Substitutions in a minibinder against a prolyl 4-hydroxylase domain protein

The binder covered an exposed strand edge, a neighbouring strand and the surrounding loops of a Streptosporangiaceae protein annotated as containing a prolyl 4-hydroxylase alpha subunit Fe(2+) 2OG dioxygenase domain. All structures and changes in binding described here came from computation, not experiment.

Target sequence: MTSLIATQNDAPVQFLWGTRVIVDAINLRGIARDDMSLPATGPICEDLPAHVVLTDQAALEKVFLARMSVLAGTVTGPPVTAVTVRIQGWREGYGIPAAADASAYIGWCCLAATPAPSTAESGCLSLADPRAGSDLTAMPGLPWGRQVLVKPMAGALTVAPGWLTHSVVPIEHGQQLVMAVATCSR

Starting binder, 69 residues: SKVLRHGDLSATLTIEPDPRDPSGREARAEIVRRYADGSVNEFTIKGPVPTDADIRAFEDQLRAYLASR

In silico complex, binder last:
């Protein structure tokens, strides 16, 4: 259900093409190692072995599966039965231009951030308003925004439909993130 | 800026120049939720608010969003 639009149930008003997103936080205790560090020098994006970063990969997979299953239950369609999780280190110069994923659902979880997040937007996950014309007109109130920016705090968890346009704000010098990125198997 | 609070949620609403329209304005709502286990969820919603009426509407819907959580 959309948060603010859920009140639009009266006939003859129809709710069409709503975008359903989960922006959440989880406790990483028992899931991610607290003694892991990402060296400042290295590739702008690199895959990390799960055993170096996680203490319980299955628990993280279950978190993503549960959240994707919540979204799948709000529409007619096949259920989500499995997820694939990649663990990545992101460094200065990494940023994802606006893109979508072919999977039905995609998820992100910040596992570590160095330094701790500031007021800057660098490293934020950006979700674009998918409605055509939203950049061209002023529309009152939520959800008529241009974008949602999710700060990369340890435990931050976002799940969205794969088709939702997303990007990563370019990471600044001295910043390193360890991110879990999940896609569903169908 | 203005701070709105509802339960364990807070939002800081800032109105600033629109980076995509030099004659316009953009609202930025920085939303923070603190959980009992110490976890924090922090995200920002942005939208154009060229008129004072648009600012009031953005704030009204932000208040409704916070109250629905």
């Amino acid at each position: 259900m959309t948060s603010l639009i859920a009140t639009q149930n009266d006939a003859p008003v129809q709710f069409l093409w709503g975008t359903r997103v989960i922006v959440d936080a989880i406790n990483l205790r028992g899931i991610a190692r607290d003694d892991m560090s990402l060296p400042a020098t290295g590739p702008i994006c690199e895959d990390l072995p799960a055993h170096v970063v996680l203490t319980d990969q299955a628990a993280l997979e279950k978190v993503f599966l549960a959240r994707m299953s919540v979204l799948a239950g709000t529409v007619t369609g096949p259920p989500v039965t499995a997820v694939t999780v990649r663990i990545q280190g992101w460094r200065e110069g990494y940023g994802i231009p606006a893109a979508a994923d072919a999977s039905a659902y995609i998820g992100w979880c910040c596992l570590a951030a160095t330094p701790a997040p500031s007021t800057a937007e660098s490293g934020c996950l950006s979700l674009a308003d998918p409605r055509a014309g939203s950049d061209l007109t002023a529309m009152p109130g939520l959800p008529w925004g241009r974008q949602v920016l999710v700060k990369p705090m340890a435990g931050a968890l976002t799940v969205a439909p794969g088709w939702l346009t997303h990007s990563v704000v370019p990471i600044e010098h001295g910043q390193q993130l360890v991110m879990a990125v999940a896609t569903c198997s169908r | 800026s203005k701070v709105l609070r509802h339960g364990d949620l807070s939002a800081t609403l800032t109105i600033e120049p629109d980076p995509r329209d030099p004659s316009g304005r953009e609202a930025r709502a920085e939303i923070v939720r603190r959980y009992a286990d110490g976890s924090v969820n922090e995200f920002t919603i942005k939208g154009p608010v060229p008129t004072d009426a648009d600012i009031r509407a953005f704030e009204d819907q932000l208040r409704a969003y916070l109250a629905s959580r």

At the start, the binder's fourth strand paired through its backbone with target Q147, L149 and K151. Its helix lay against the target loop around L142, and its third strand and nearby loops reached target D24, A25, N27 and R146. Every substitution was made in the binder, on the current lead, which was initially this starting sequence.

Design 1. I45E was predicted to impair binding severely. The isoleucine, on the fourth strand, had rested against target L142, and with glutamate no reliable binding arrangement emerged. Putting a charge against a nonpolar surface was probably costly, and I45 was kept.

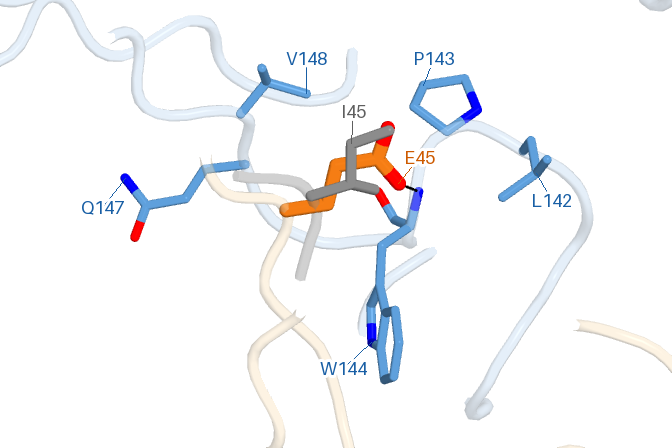
I45E near target L142, W144 and V148, with the old side chain gray, the new one orange and target residues blue. Only one of the repeated predictions is pictured each time, with dashes for its possible hydrogen bonds; the text follows the consensus of the predictions, so the two can differ.

Design 2. Predicted affinity fell with N41K. The asparagine on the fourth strand had lain against target D24. Lysine touched both V23 and D24 and hydrogen-bonded to the V23 backbone, but formed no salt bridge with the aspartate. These contacts did not explain the loss, and N41 stayed.

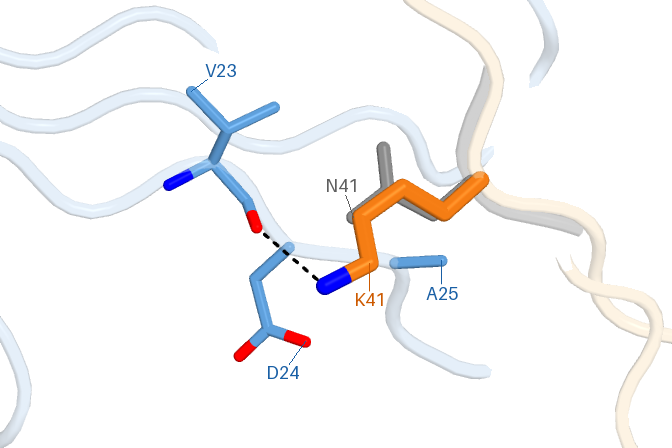
N41K beside target V23, D24 and A25.

Design 3. R28A left predicted binding about the same. This third-strand arginine had only grazed target E121, so it probably had little to lose. Alanine made no lasting contact, and binder V40 came away from target M153. The current lead was unchanged.

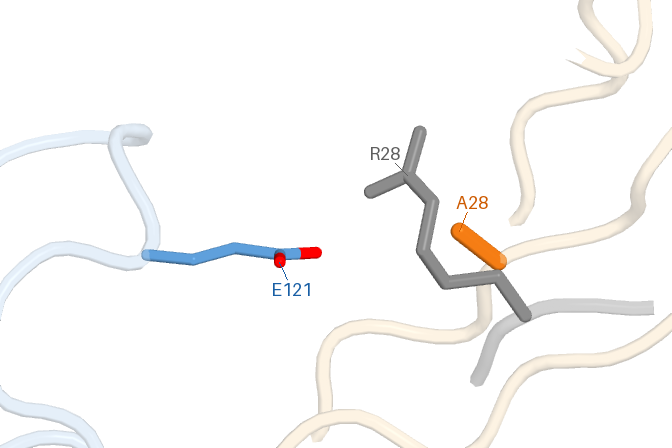
R28A and target E121.

Design 4. With F58N, the design ranked level with the current lead and was not adopted. In the helix, phenylalanine on target L142 gave way to asparagine on W144. Binder L13 and A27 also reached W144, and R20 settled against target D135, perhaps offsetting the loss of the ring.

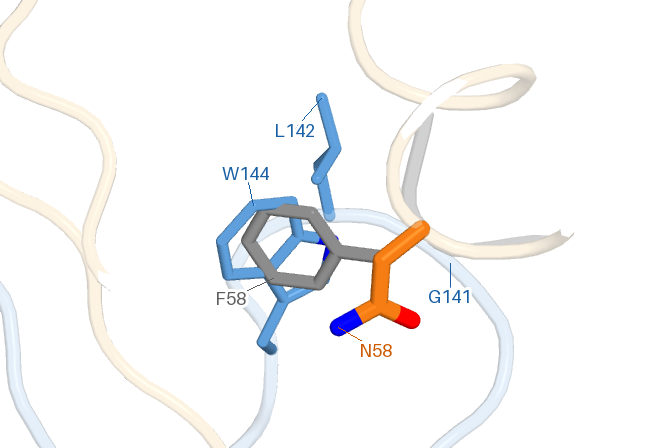
F58N near target G141, L142 and W144.

Design 5. Y35R made no appreciable difference to predicted affinity. The third-strand tyrosine had hydrogen-bonded to target D24 and leaned on A25, whereas arginine formed a salt bridge with D24. The exchange appeared to be an even one, and Y35 remained.

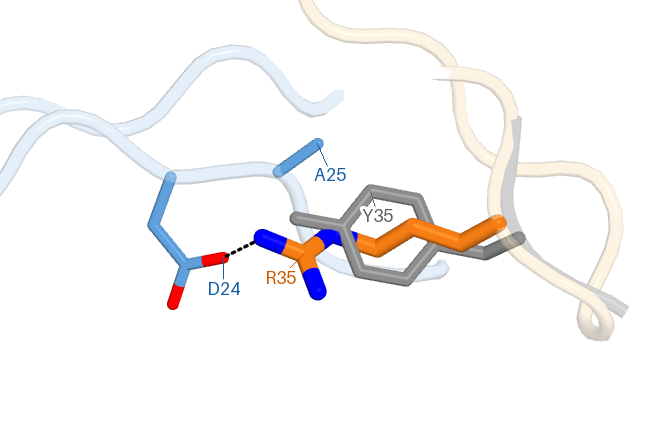
Y35R beside target D24 and A25.

Design 6. Predicted binding held steady with R28V. Valine gave up the arginine's glancing touch on target E121 and found no regular partner. Elsewhere, binder P48, D54 and F58 gained contacts with target T137, A138 and W144, respectively, without evident benefit. R28 was retained.

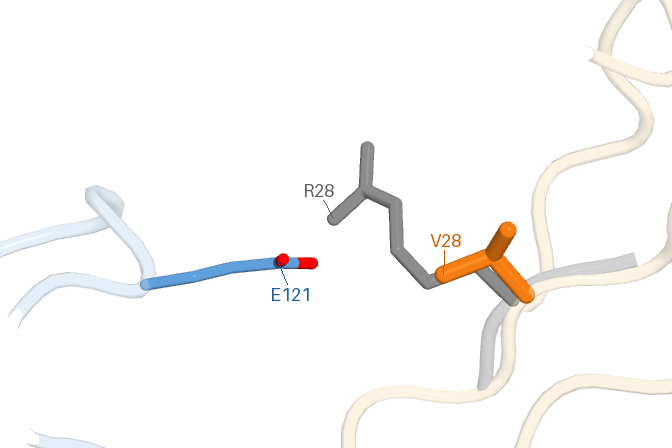
R28V and target E121.

Design 7. E42W was predicted to improve binding. On the fourth strand, glutamate had formed a salt bridge with target K151. Tryptophan gave that up but kept the backbone hydrogen bond and side-chain packing with K151, and spread onto target P117, S118, T119 and M153. Covering this patch with a broad ring probably outweighed an exposed ion pair. This design became the current lead.

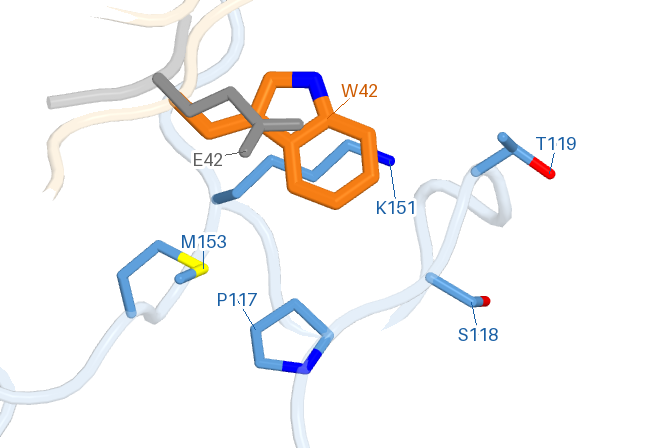
E42W with target P117, S118, T119, K151 and M153.

Design 8. The F43K design ranked far worse. Phenylalanine had reached from the fourth strand onto target V23 and V150, and the lysine variant could not be placed on the target with confidence. The valines offer nothing to balance a charge, which suggested a need for nonpolar bulk. F43 was kept.

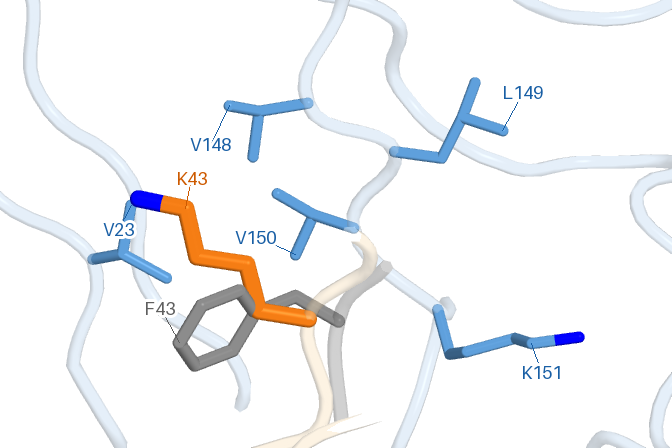
F43K laid onto the earlier design's pose, near target V23, V148 and V150.

Design 9. Predicted affinity rose when S39A, D54Q and F58M were made together. At the start of the fourth strand, serine had only brushed target A25, I26 and N27, while alanine sat against A25 and I26. In the helix, neither D54 nor F58 had a persistent contact in the current lead. Both replacements reached target W144, and Q54 also hydrogen-bonded to the target's M139 backbone.

The binder shifted, bringing its A29 to target W144, R33 to the V23 backbone and N41 to A25. Binder Y35 lost its hydrogen bond to D24, and T44 its packing on L149. Fuller coverage of W144 may have helped, but no single substitution could be credited. All three were carried forward.

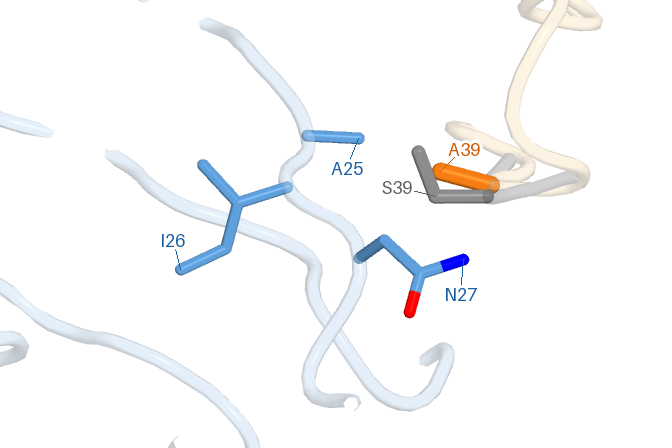
S39A beside target A25, I26 and N27.

Design 10. The combination of Y35L, W42E and K46Y was predicted to bind worse. Leucine scarcely reached target A25, where tyrosine had rested. Glutamate restored the salt bridge to target K151 but uncovered P117, S118, T119 and M153. On the fourth strand, Y46 replaced lysine's salt bridge to target E121 with a hydrogen bond and kept the backbone pairing. Losing the tryptophan was a plausible cause, though this design could not isolate it. None was kept.

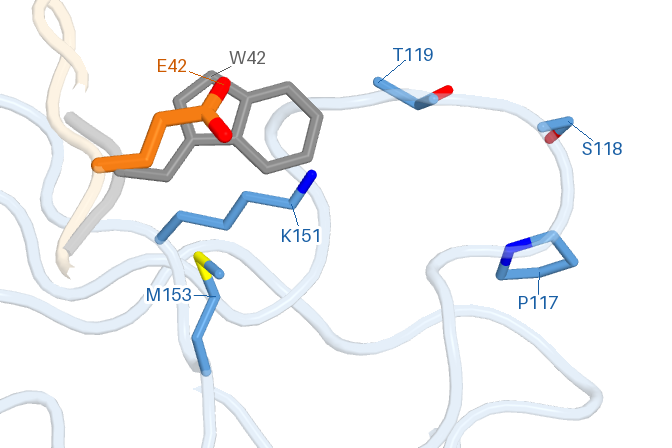
W42E among target P117, S118, T119, K151 and M153.

Design 11. K46N had little effect on predicted binding. Asparagine lost the salt bridge to target E121 and the packing on L149, but kept the backbone bonds to R146 and Q147 and added a hydrogen bond to Q147. Binder P48 gained contact with R146, while A39 left target A25. The salt bridge seemed dispensable, although K46 stayed.

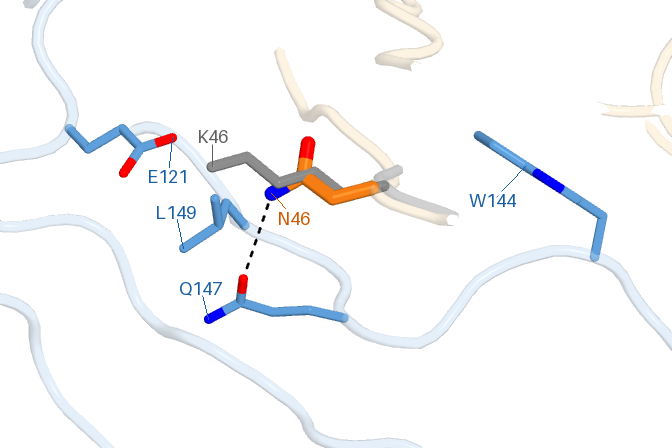
K46N near target E121, Q147 and L149.

Design 12. I45M ranked about the same as the current lead, in which isoleucine now lay against target W144 and V148. Methionine met the same residues, suggesting that nonpolar character mattered more than exact shape. It was not adopted.

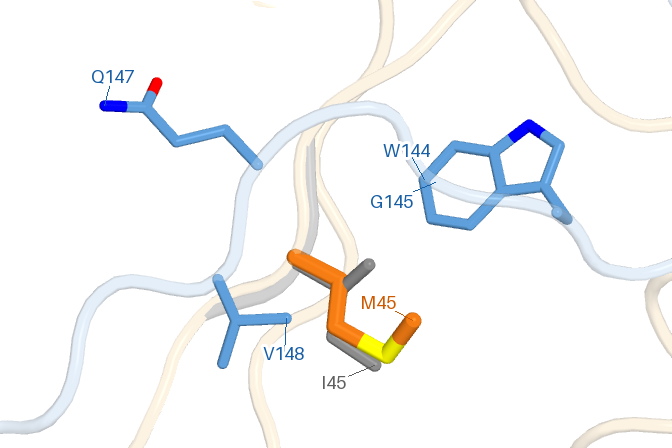
I45M beside target W144 and V148.

Design 13. Predicted binding was much weaker with F43V, G47H and P48E, all on the fourth strand. Valine hardly reached target V23 and V150, which phenylalanine had covered. Histidine pressed on target G145, which glycine had only skimmed. Glutamate formed a salt bridge with target R146, in place of proline's packing on M139 and backbone bond to W144.

The binder moved, and despite some new contacts its E26 lost a salt bridge to R146, while R33 and N41 lost their holds on target V23 and A25. The smaller residue at 43 may have contributed, but the effects could not be separated. All three were dropped.

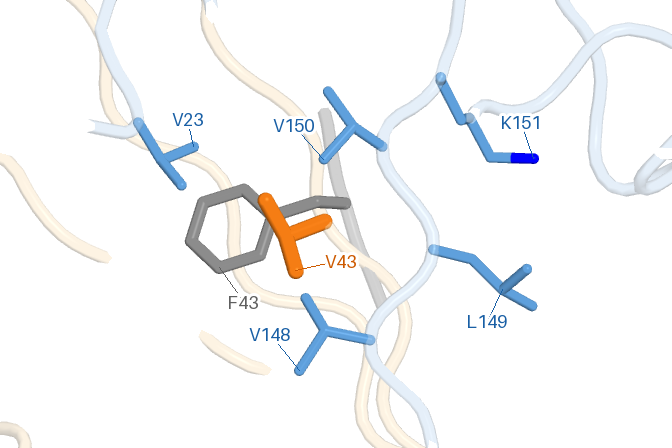
F43V near target V23, V148 and V150.

Design 14. R69H left predicted affinity essentially unchanged. The C-terminal arginine had formed a salt bridge with target D24 and a hydrogen bond to the A25 backbone, while histidine made only fleeting contact with D24. Bonds from a mobile chain end may be worth little. R69 remained.

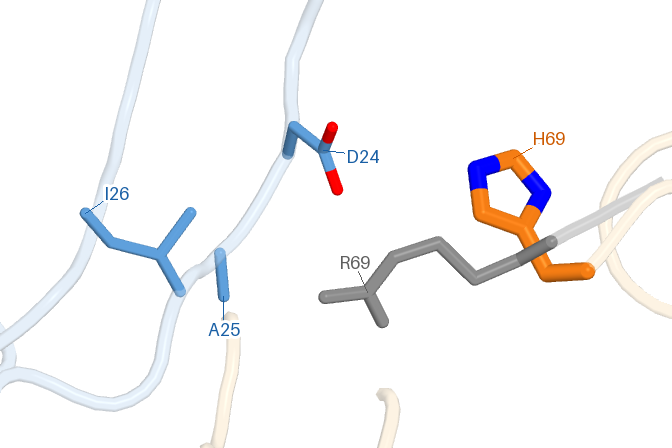
R69H near target D24, A25 and I26.

Design 15. A57R was predicted to bind about as well as the current lead. Both side chains at this helix position touched target L142, and binder P48 gained contact with target R146. The site apparently had room for a long side chain without rewarding it, and A57 stayed.

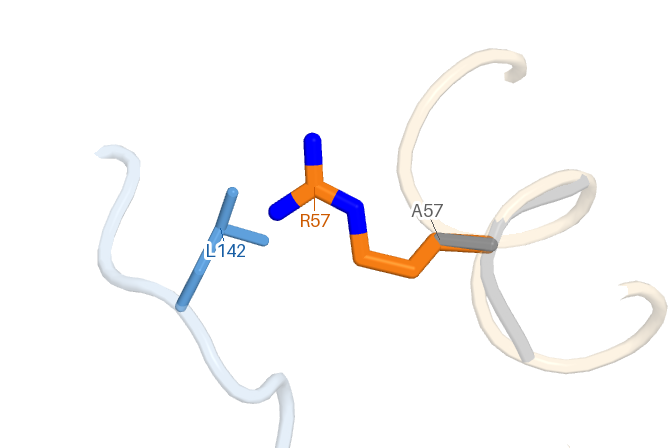
A57R and target L142.

Design 16. Predicted binding was stronger with D37E, in the loop before the fourth strand. Aspartate had touched target N27 and made a backbone hydrogen bond with it. Glutamate kept only the packing, and binder A39 lost contact with target A25. The gain was not apparent from these contacts, but the design became the current lead.

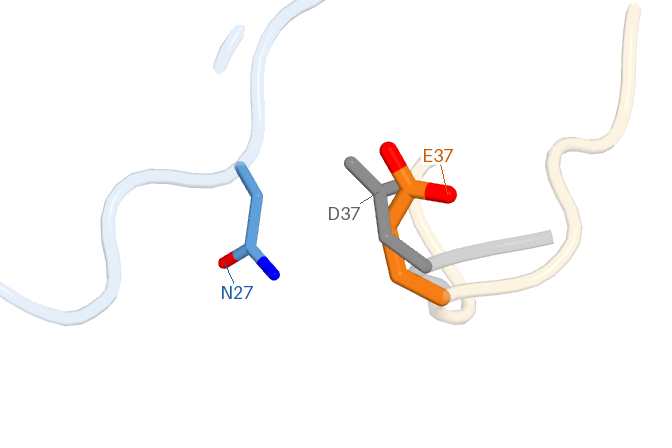
D37E and target N27.

Design 17. With W42E alone, predicted affinity fell sharply. Glutamate again paired with target K151 and left P117, S118, T119 and M153 uncovered. Binder N41 gained contact with target D24, but I45, Q54 and Y65 lost contacts with target V148, L142 and D24, respectively. Together with design 7, this pointed to the tryptophan as an anchor, and it was kept.

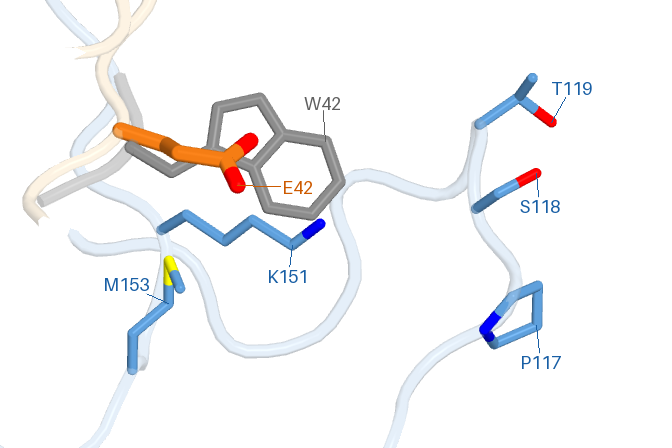
W42E with target P117, S118, T119, K151 and M153.

Design 18. I45Q was predicted to weaken binding greatly. Isoleucine had nestled against target W144 and V148, and glutamine yielded no dependable model of the complex. Since glutamate had fared similarly and methionine was tolerated, polarity seemed to be the problem even without a charge. I45 was retained.

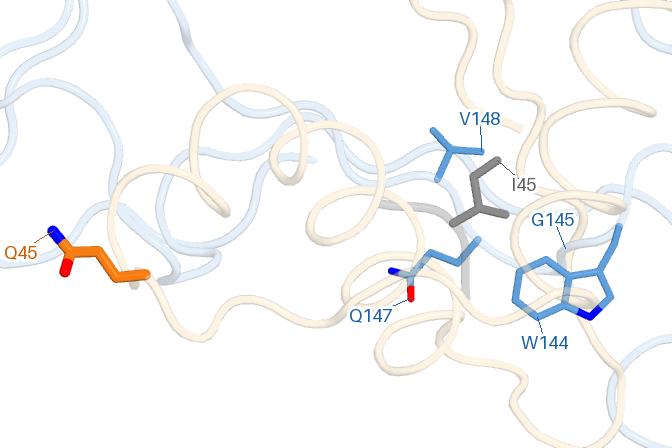
I45Q laid onto the earlier design's pose, near target W144 and V148.

Design 16 was the best overall, carrying D37E, S39A, E42W, D54Q and F58M. It ranked far better than the starting binder, and its interface was predicted with confidence.

Final binder: SKVLRHGDLSATLTIEPDPRDPSGREARAEIVRRYAEGAVNWFTIKGPVPTDAQIRAMEDQLRAYLASR

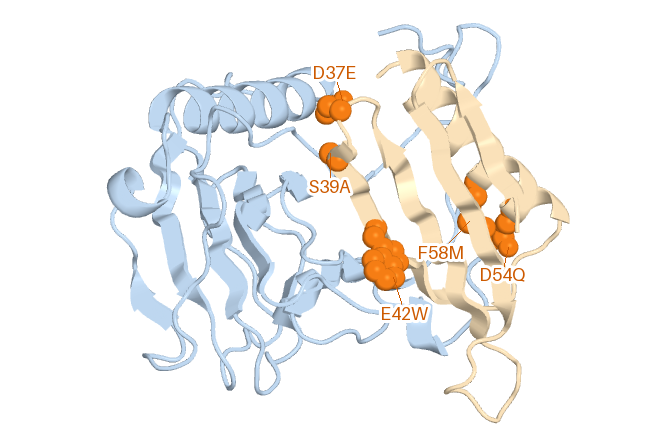
The final complex, with the target pale blue, the binder pale orange and side chains that differ from the start as orange spheres.

The predictions favored a binder strand paired with the target's R146 to K151 edge and held by large nonpolar side chains. That meant tryptophan at binder position 42 over target P117, S118, T119, K151 and M153, phenylalanine at 43 on target V23 and V150, and isoleucine or methionine at 45 against target W144 and V148. They also favored glutamate over aspartate at 37, for unclear reasons, and A39, Q54 and M58 as a set, with the latter two on target W144.

Binder positions 28, 35, 46, 57 and 69 tolerated the single substitutions tried, and making or breaking their salt bridges barely altered predicted binding. The predictions argued against polar or charged residues at 45, lysine at 41 or 43, and trading the tryptophan at 42 for a salt bridge.